A surface rich in carboxylates poses a chemical problem: burying these groups strips away their water, and a binder has to repay that cost. The site considered here, on a DUF6974 domain-containing protein from Alphaproteobacteria, spans an acidic helix, a loop and a β-strand. The binder is a nanobody.

Target sequence: MLVNFTSGVFRSEKEMELYQFRWSQVRDKYLPLLREQGLVRYAGMKIWNKHGKTQMGWLFEYSDPEAYKRCQSIFKEIEADMGDLELQLTAYRGVVIEDYDWKS

Starting nanobody: QVQLQESGGGLVQAGSSLRLACAATGSSVSSINMGWYRQAPGKQRGMVAIIFPDGSTKYADSVKGRFTISRDNAKNTVYLQMNSLKPEDTATYYCHARERIYHGDDYTIKSYWGQGTQVTVSS

All structures are computed, and effects on binding are inferred from those models rather than measured. Numbering runs sequentially along each chain, not by an antibody scheme. Each variant mutates the working design, the best nanobody so far, and is compared with it.

## Variant 1

When introduced together, I50F, R98Y and D106N have little effect on predicted binding. In CDR3, Tyr98 gives up arginine's hydrogen bonds to the backbone of target Gly83 and Leu85, and lies against target Glu79, Ala80 and Gly83. The binder's Tyr37 and His96 gain backbone partners, perhaps compensating. Phe50 and Asn106 keep their predecessors' contacts. The starting design stays.

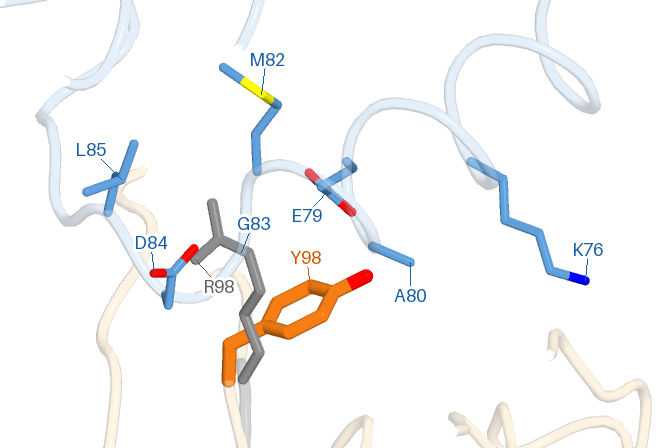
R98Y near target Glu79, Ala80 and Gly83, with the old side chain gray, the new one orange and target residues blue. Throughout, dashed lines are the polar contacts of just the one model drawn; the discussion ignores those that don't recur across predictions.

## Variant 2

For K58T, T108V and S111R, predicted binding is far lower. No reliable complex emerges, so only the old contacts offer clues. Lys58 in CDR2 pairs with target Glu77 and Asp81, which short, neutral threonine cannot do. Arginine may also crowd the place where Ser111 meets target Asp84 and Glu86. Thr108 makes only marginal contact. None is kept.

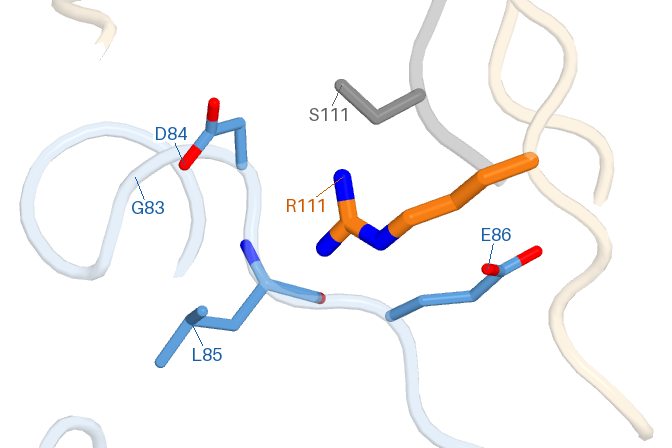
S111R beside target Asp84 and Glu86.

## Variant 3

With N33F, K58R and R98K, predicted binding improves. Phe33 in CDR1 rests on target Glu79, which asparagine hardly reaches. Arg58 keeps lysine's salt bridges and its hydrogen bond to target Tyr30, while adding one to the Glu77 backbone; a guanidinium group can serve several acceptors at once. Lys98 donates to the backbone of target Glu79 and Gly83. Their separate contributions are unknown, and all three enter the working design.

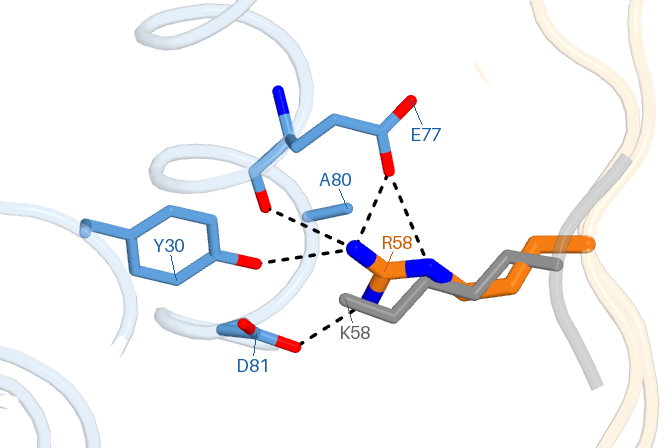
K58R among target Tyr30, Glu77 and Asp81.

## Variant 4

Once M34T, Y107S and I109L are introduced, the nanobody is predicted to bind more weakly. Ser107 preserves the backbone pairing with target Leu89 but loses the ring's packing. Leu109 reproduces isoleucine's contacts, and position 34 has no lasting contact. Nearby, the binder's Lys110 loses its salt bridge to target Glu86. The cause is unresolved, and the variant is set aside.

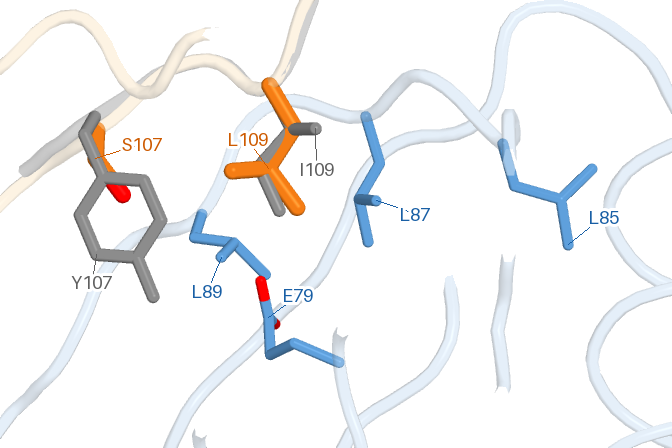
I109L and Y107S against target Glu79, Leu87 and Leu89.

## Variant 5

Introducing F33N, K98R and Y107G severely impairs predicted binding. The two reversions remove packing on target Glu79 at both positions. Gly107 still pairs with the backbone of target Leu89, but offers no side chain and may make CDR3 too flexible. The working design is unchanged.

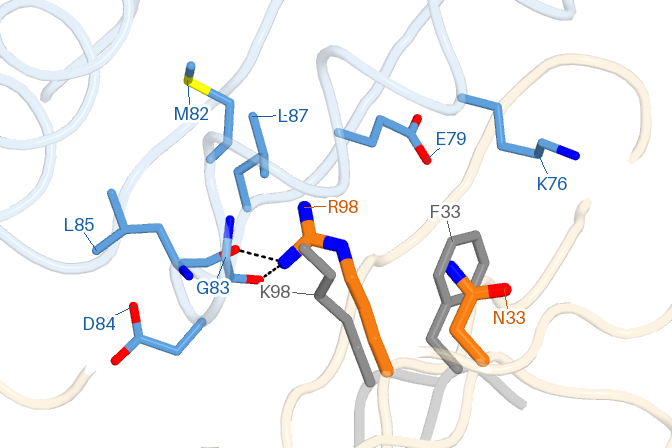
K98R and F33N near target Glu79, Gly83 and Leu85.

## Variant 6

For S28T, D105N and D106V, predicted binding is higher. Asp105 only grazes target Arg93, whereas Asn105 hydrogen-bonds to the backbone of target Ala91, extending the pairing between CDR3 and the strand. Val106, whose branched shape suits a β-strand, covers target Gln88 as well as Thr90. Shedding two negative charges may also help near an acidic surface. Thr28 makes no persistent contact. All three are carried forward.

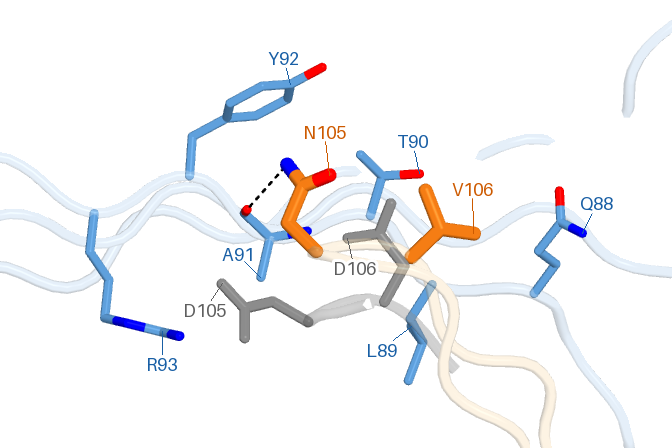
D106V and D105N along target Gln88, Thr90 and Ala91.

## Variant 7

With R100F, I109L and K110L, predicted binding weakens sharply, and the model cannot place the nanobody with confidence. Phenylalanine cannot replace the salt bridge from Arg100 to target Glu79, and the variant loses two positive charges overall. Either could matter, though Lys110 only skims target Glu86. The mutations are dropped.

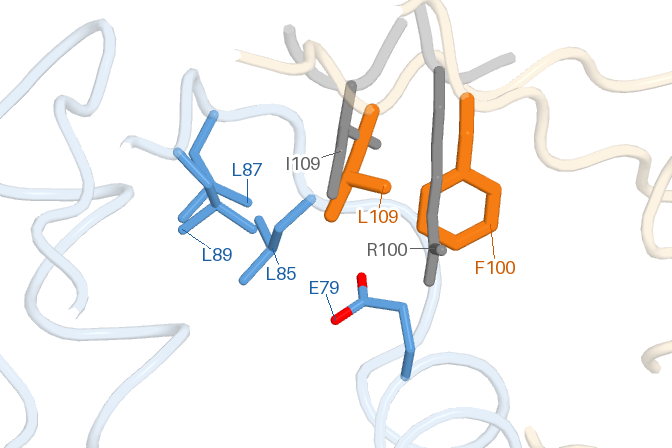
I109L and R100F near target Glu79, Leu87 and Leu89.

## Variant 8

Once I50V, R58S, R100L and V106I are introduced, the nanobody becomes a much weaker binder in the model. Ser58 scarcely reaches target Glu77, abandoning arginine's polar network, and Leu100 loses the salt bridge to target Glu79. The binder's Phe33 also leaves the helix. Val50 packs on target Ala80 and Ile106 keeps valine's contacts, making the lost arginines the likelier explanation. Nothing is retained.

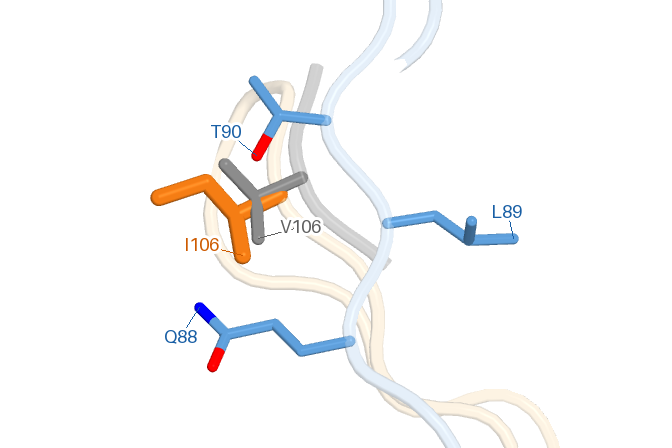
V106I over target Gln88 and Thr90.

## Variant 9

Together, F33I, F52I, S56N and Y107F impair predicted binding. Both isoleucines still touch the helix, but neither keeps its ring's contact with target Lys76, suggesting that broad aromatic faces fit better here. Asn56 hydrogen-bonds to target Glu77 instead of Lys76, while Phe107 meets target Leu89 as tyrosine does. The working design stands.

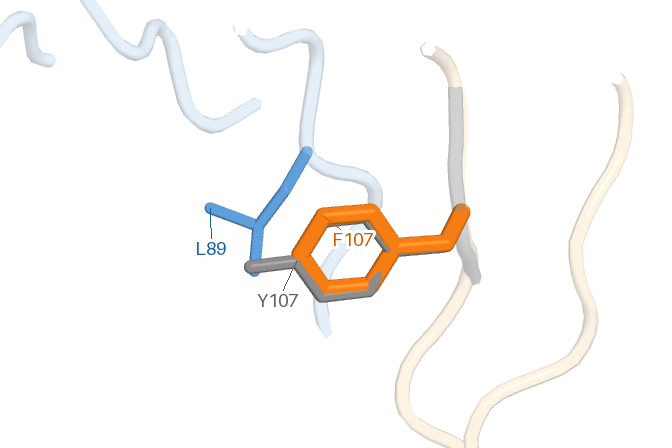
Y107F beside target Leu89.

## Variant 10

For F52I, R58F and K98R, predicted binding is far lower, with no trustworthy pose to inspect. Position 52 loses the ring that covers target Lys76 and Ala80, and Phe58 cannot supply charge or side-chain hydrogen bonds to target Glu77 and Asp81. The effect of replacing Lys98 cannot be separated from these losses. The variant is discarded.

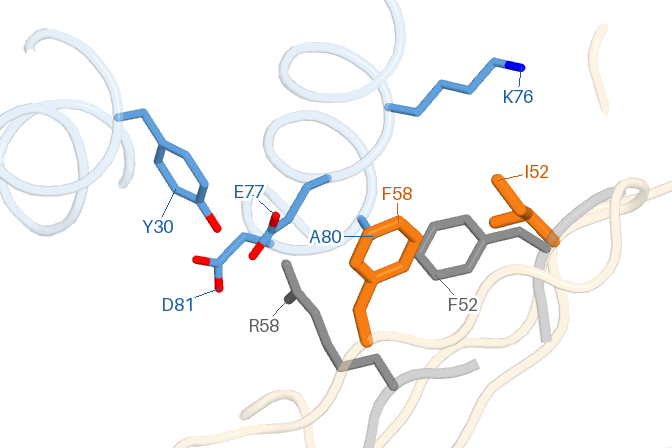
R58F and F52I near target Tyr30, Glu77, Ala80 and Asp81.

## Variant 11

With F52L and R58T, predicted binding again weakens greatly, and the complex is too uncertain to read. Lys98 is untouched this time, so changing these two CDR2 residues is enough. Together they probably anchor the nanobody on the helix, one by packing and the other by charge. Neither mutation is kept.

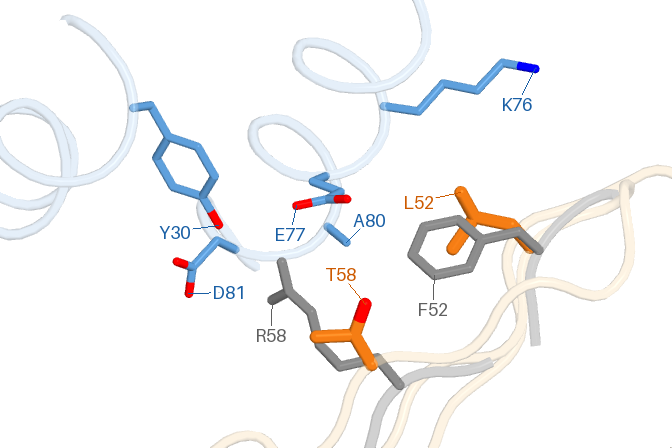
R58T and F52L near target Tyr30, Lys76, Glu77 and Asp81.

## Variant 12

Once P53S and Y107S are introduced, the nanobody is predicted to bind more tightly. Ser53 in CDR2 hydrogen-bonds to target Lys76, where proline has no stable contact. The binder's Ile32 now packs on that lysine, and its Lys98 gains a salt bridge to target Glu79. Ser107 loses packing on target Leu89 but keeps the backbone pairing. The ring is thus dispensable here, and its removal alone may not explain variant 4. Both mutations join the working design.

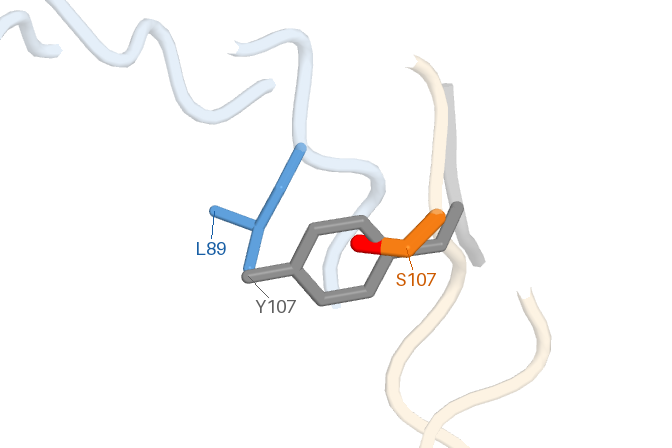
Y107S beside target Leu89.

## Variant 13

When introduced as a pair, I109L and K110L impair predicted binding. Leu109 still packs on target Leu87 and Leu89, and Leu110 is as marginal at target Glu86 as lysine. The binder's Lys98 loses some contact with target Glu79, but the mutated residues' own contacts do not explain the decline. The pair is not adopted.

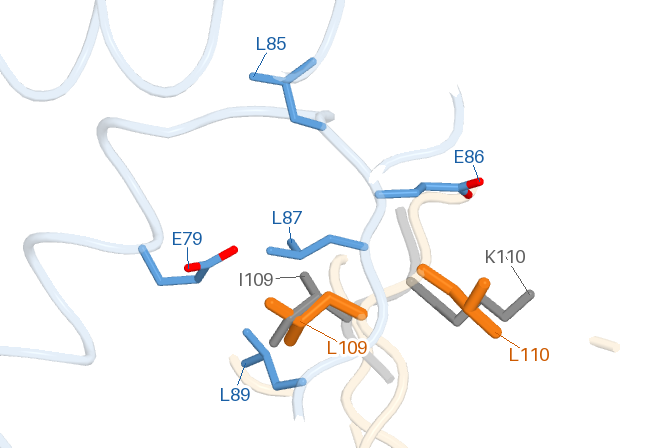
I109L and K110L near target Glu86, Leu87 and Leu89.

## Variant 14

For S30N, E99Q and I109L, predicted binding is about steady. Positions 30 and 99 have no sustained contact before or after, and Leu109 matches isoleucine against target Leu87 and Leu89. Leucine therefore seems tolerable at this position, depending on the accompanying mutations. The working design remains as it is.

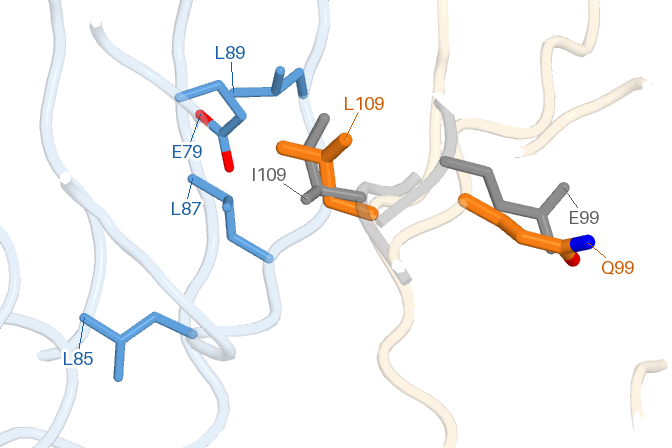
I109L and E99Q, with target Glu79, Leu87 and Leu89.

## Variant 15

With F33Y, M34T, K98R and V106D, predicted binding falls steeply. Asp106 loses valine's packing on target Gln88 and restores a negative charge, while neighboring Asn105 loses a hydrogen bond to target Ala91. Tyr33 keeps its contact with target Ala80, Arg98 keeps the salt bridge to target Glu79, and Thr34 stays out of contact. A poorer fit along the strand is plausible, though not isolated. All four are dropped.

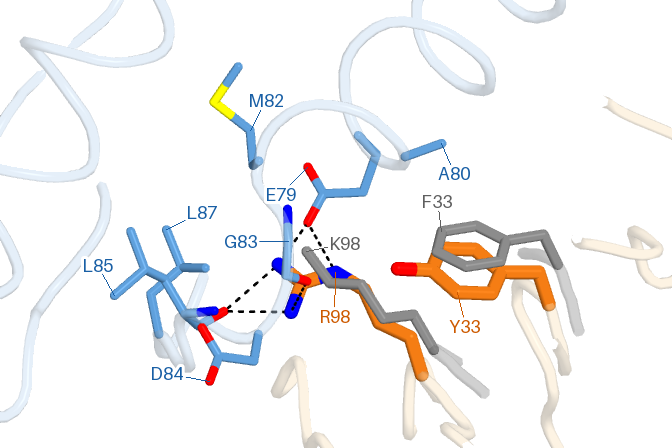
K98R and F33Y near target Glu79, Ala80, Gly83 and Leu85.

## Variant 16

Once F52A, K98Q and S107H are introduced, the nanobody is expected to bind much more weakly. Ala52 is too small to cover target Lys76, Glu77 and Ala80. Neutral Gln98 forfeits the salt bridge to target Glu79 and the backbone hydrogen bonds. His107 adds packing on target Leu89, apparently too little to compensate. The variant is set aside.

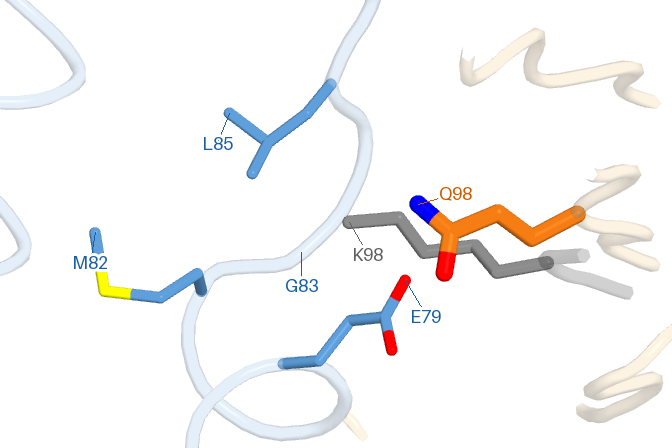
K98Q near target Glu79, Gly83 and Leu85.

## Variant 17

In combination, F52W, S56G, K98R and K110L leave predicted binding essentially unchanged. Trp52 covers the same helix residues as phenylalanine. Arg98 retains the salt bridge to target Glu79 and donates to the backbone of target Asp84 and Leu85, so arginine need not be the culprit in earlier variants containing K98R. Leu110 packs on target Glu86, and Gly56 makes no steady contact. The working design is retained.

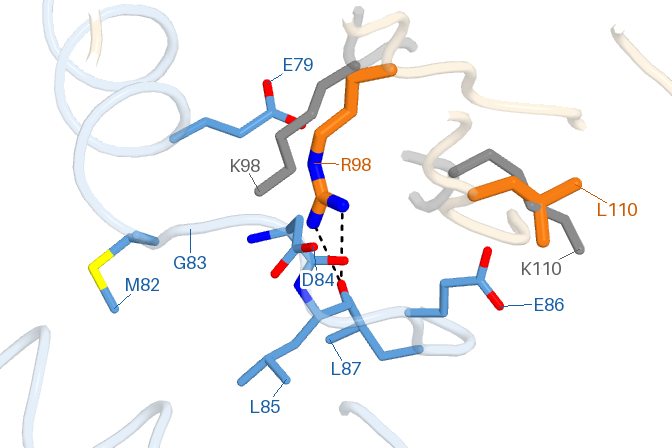
K98R and K110L near target Glu79, Asp84, Leu85 and Glu86.

## Variant 18

For S31I, M34T, R100Q and I109L, predicted binding is higher. Leu109 reaches target Glu79 as well as Leu87 and Leu89, and the binder's Phe33 regains contact with Glu79. Arg100 no longer forms its salt bridge in the working design, so glutamine sacrifices little. Ile31 and Thr34 have no lasting target contact but might reshape CDR1. No single mutation can be credited, and all four are carried forward.

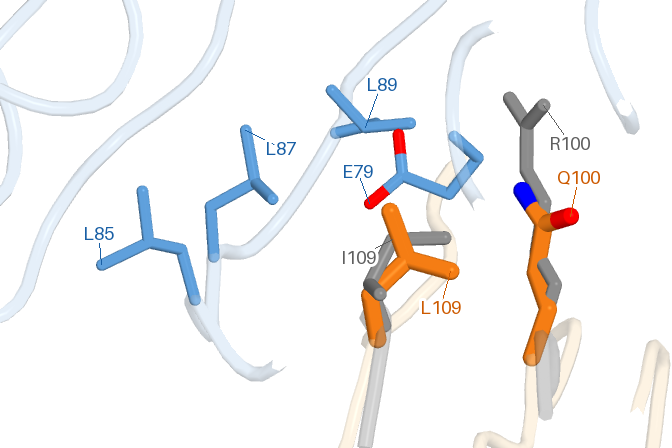
I109L and R100Q near target Glu79, Leu87 and Leu89.

## Variant 19

With D54Y and L109K, predicted binding weakens. Tyr54 adds packing on target Lys76 and a hydrogen bond to target Glu77. Lys109 keeps leucine's contacts and forms a salt bridge to target Glu79, while Lys98 loses its packing there. Placing a charge against target Leu87 and Leu89 may cost more in lost hydration than the new contacts repay. Neither mutation is kept.

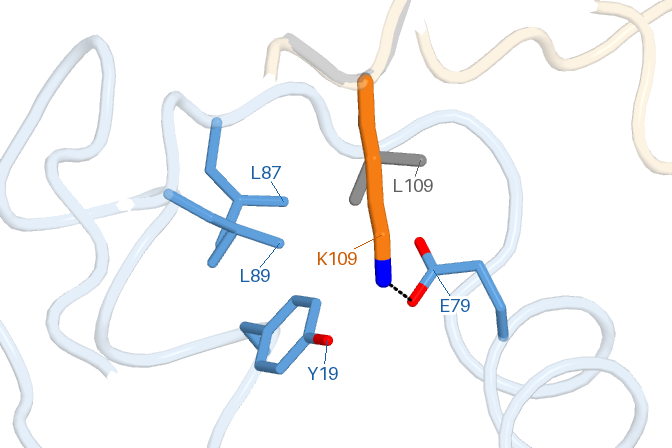
L109K among target Glu79, Leu87 and Leu89.

## The final design

Variant 18 is the best overall, with a confidently modelled interface and predicted binding far above that of the starting nanobody.

Final sequence: QVQLQESGGGLVQAGSSLRLACAATGSTVSIIFTGWYRQAPGKQRGMVAIIFSDGSTRYADSVKGRFTISRDNAKNTVYLQMNSLKPEDTATYYCHAKEQIYHGNVSTLKSYWGQGTQVTVSS

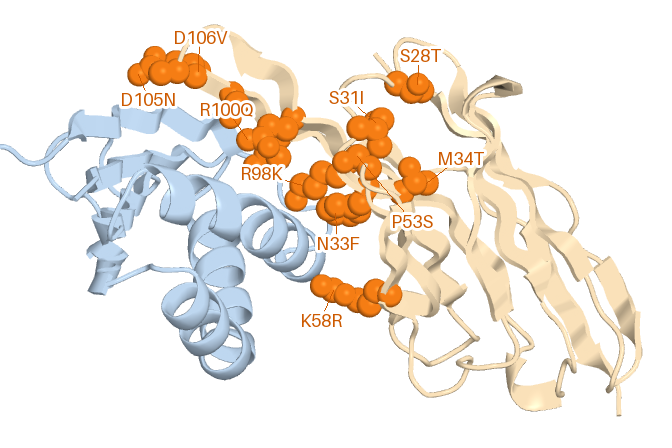
The final complex, with the target pale blue, the nanobody pale orange and side chains that differ from the start as orange spheres.

On the target helix, the predictions favor aromatic packing combined with well-placed positive charge. Binder position 52 suits phenylalanine or tryptophan over target Lys76, Glu77 and Ala80, with Phe33 covering Glu79 and Ala80. Arg58 engages target Tyr30, Glu77 and Asp81, while lysine, or in some settings arginine, at position 98 links target Glu79 to the loop backbone. The binder's His96, Ser111 and Trp113 gather around target Asp84.

Along the target strand, the predictions favor backbone pairing from binder positions 105, 107 and 109 to Ala91, Leu89 and Leu87. Neutral Asn105 and Val106 suit this stretch, serine suffices at 107, and leucine or isoleucine fits at 109.

The models argue against a nonaromatic residue at 52, an uncharged one at 58, glutamine at 98, aspartate at 106, glycine at 107 and lysine at 109. Because every variant combines mutations, these preferences remain inferences, best supported where they recur, at positions 52 and 58.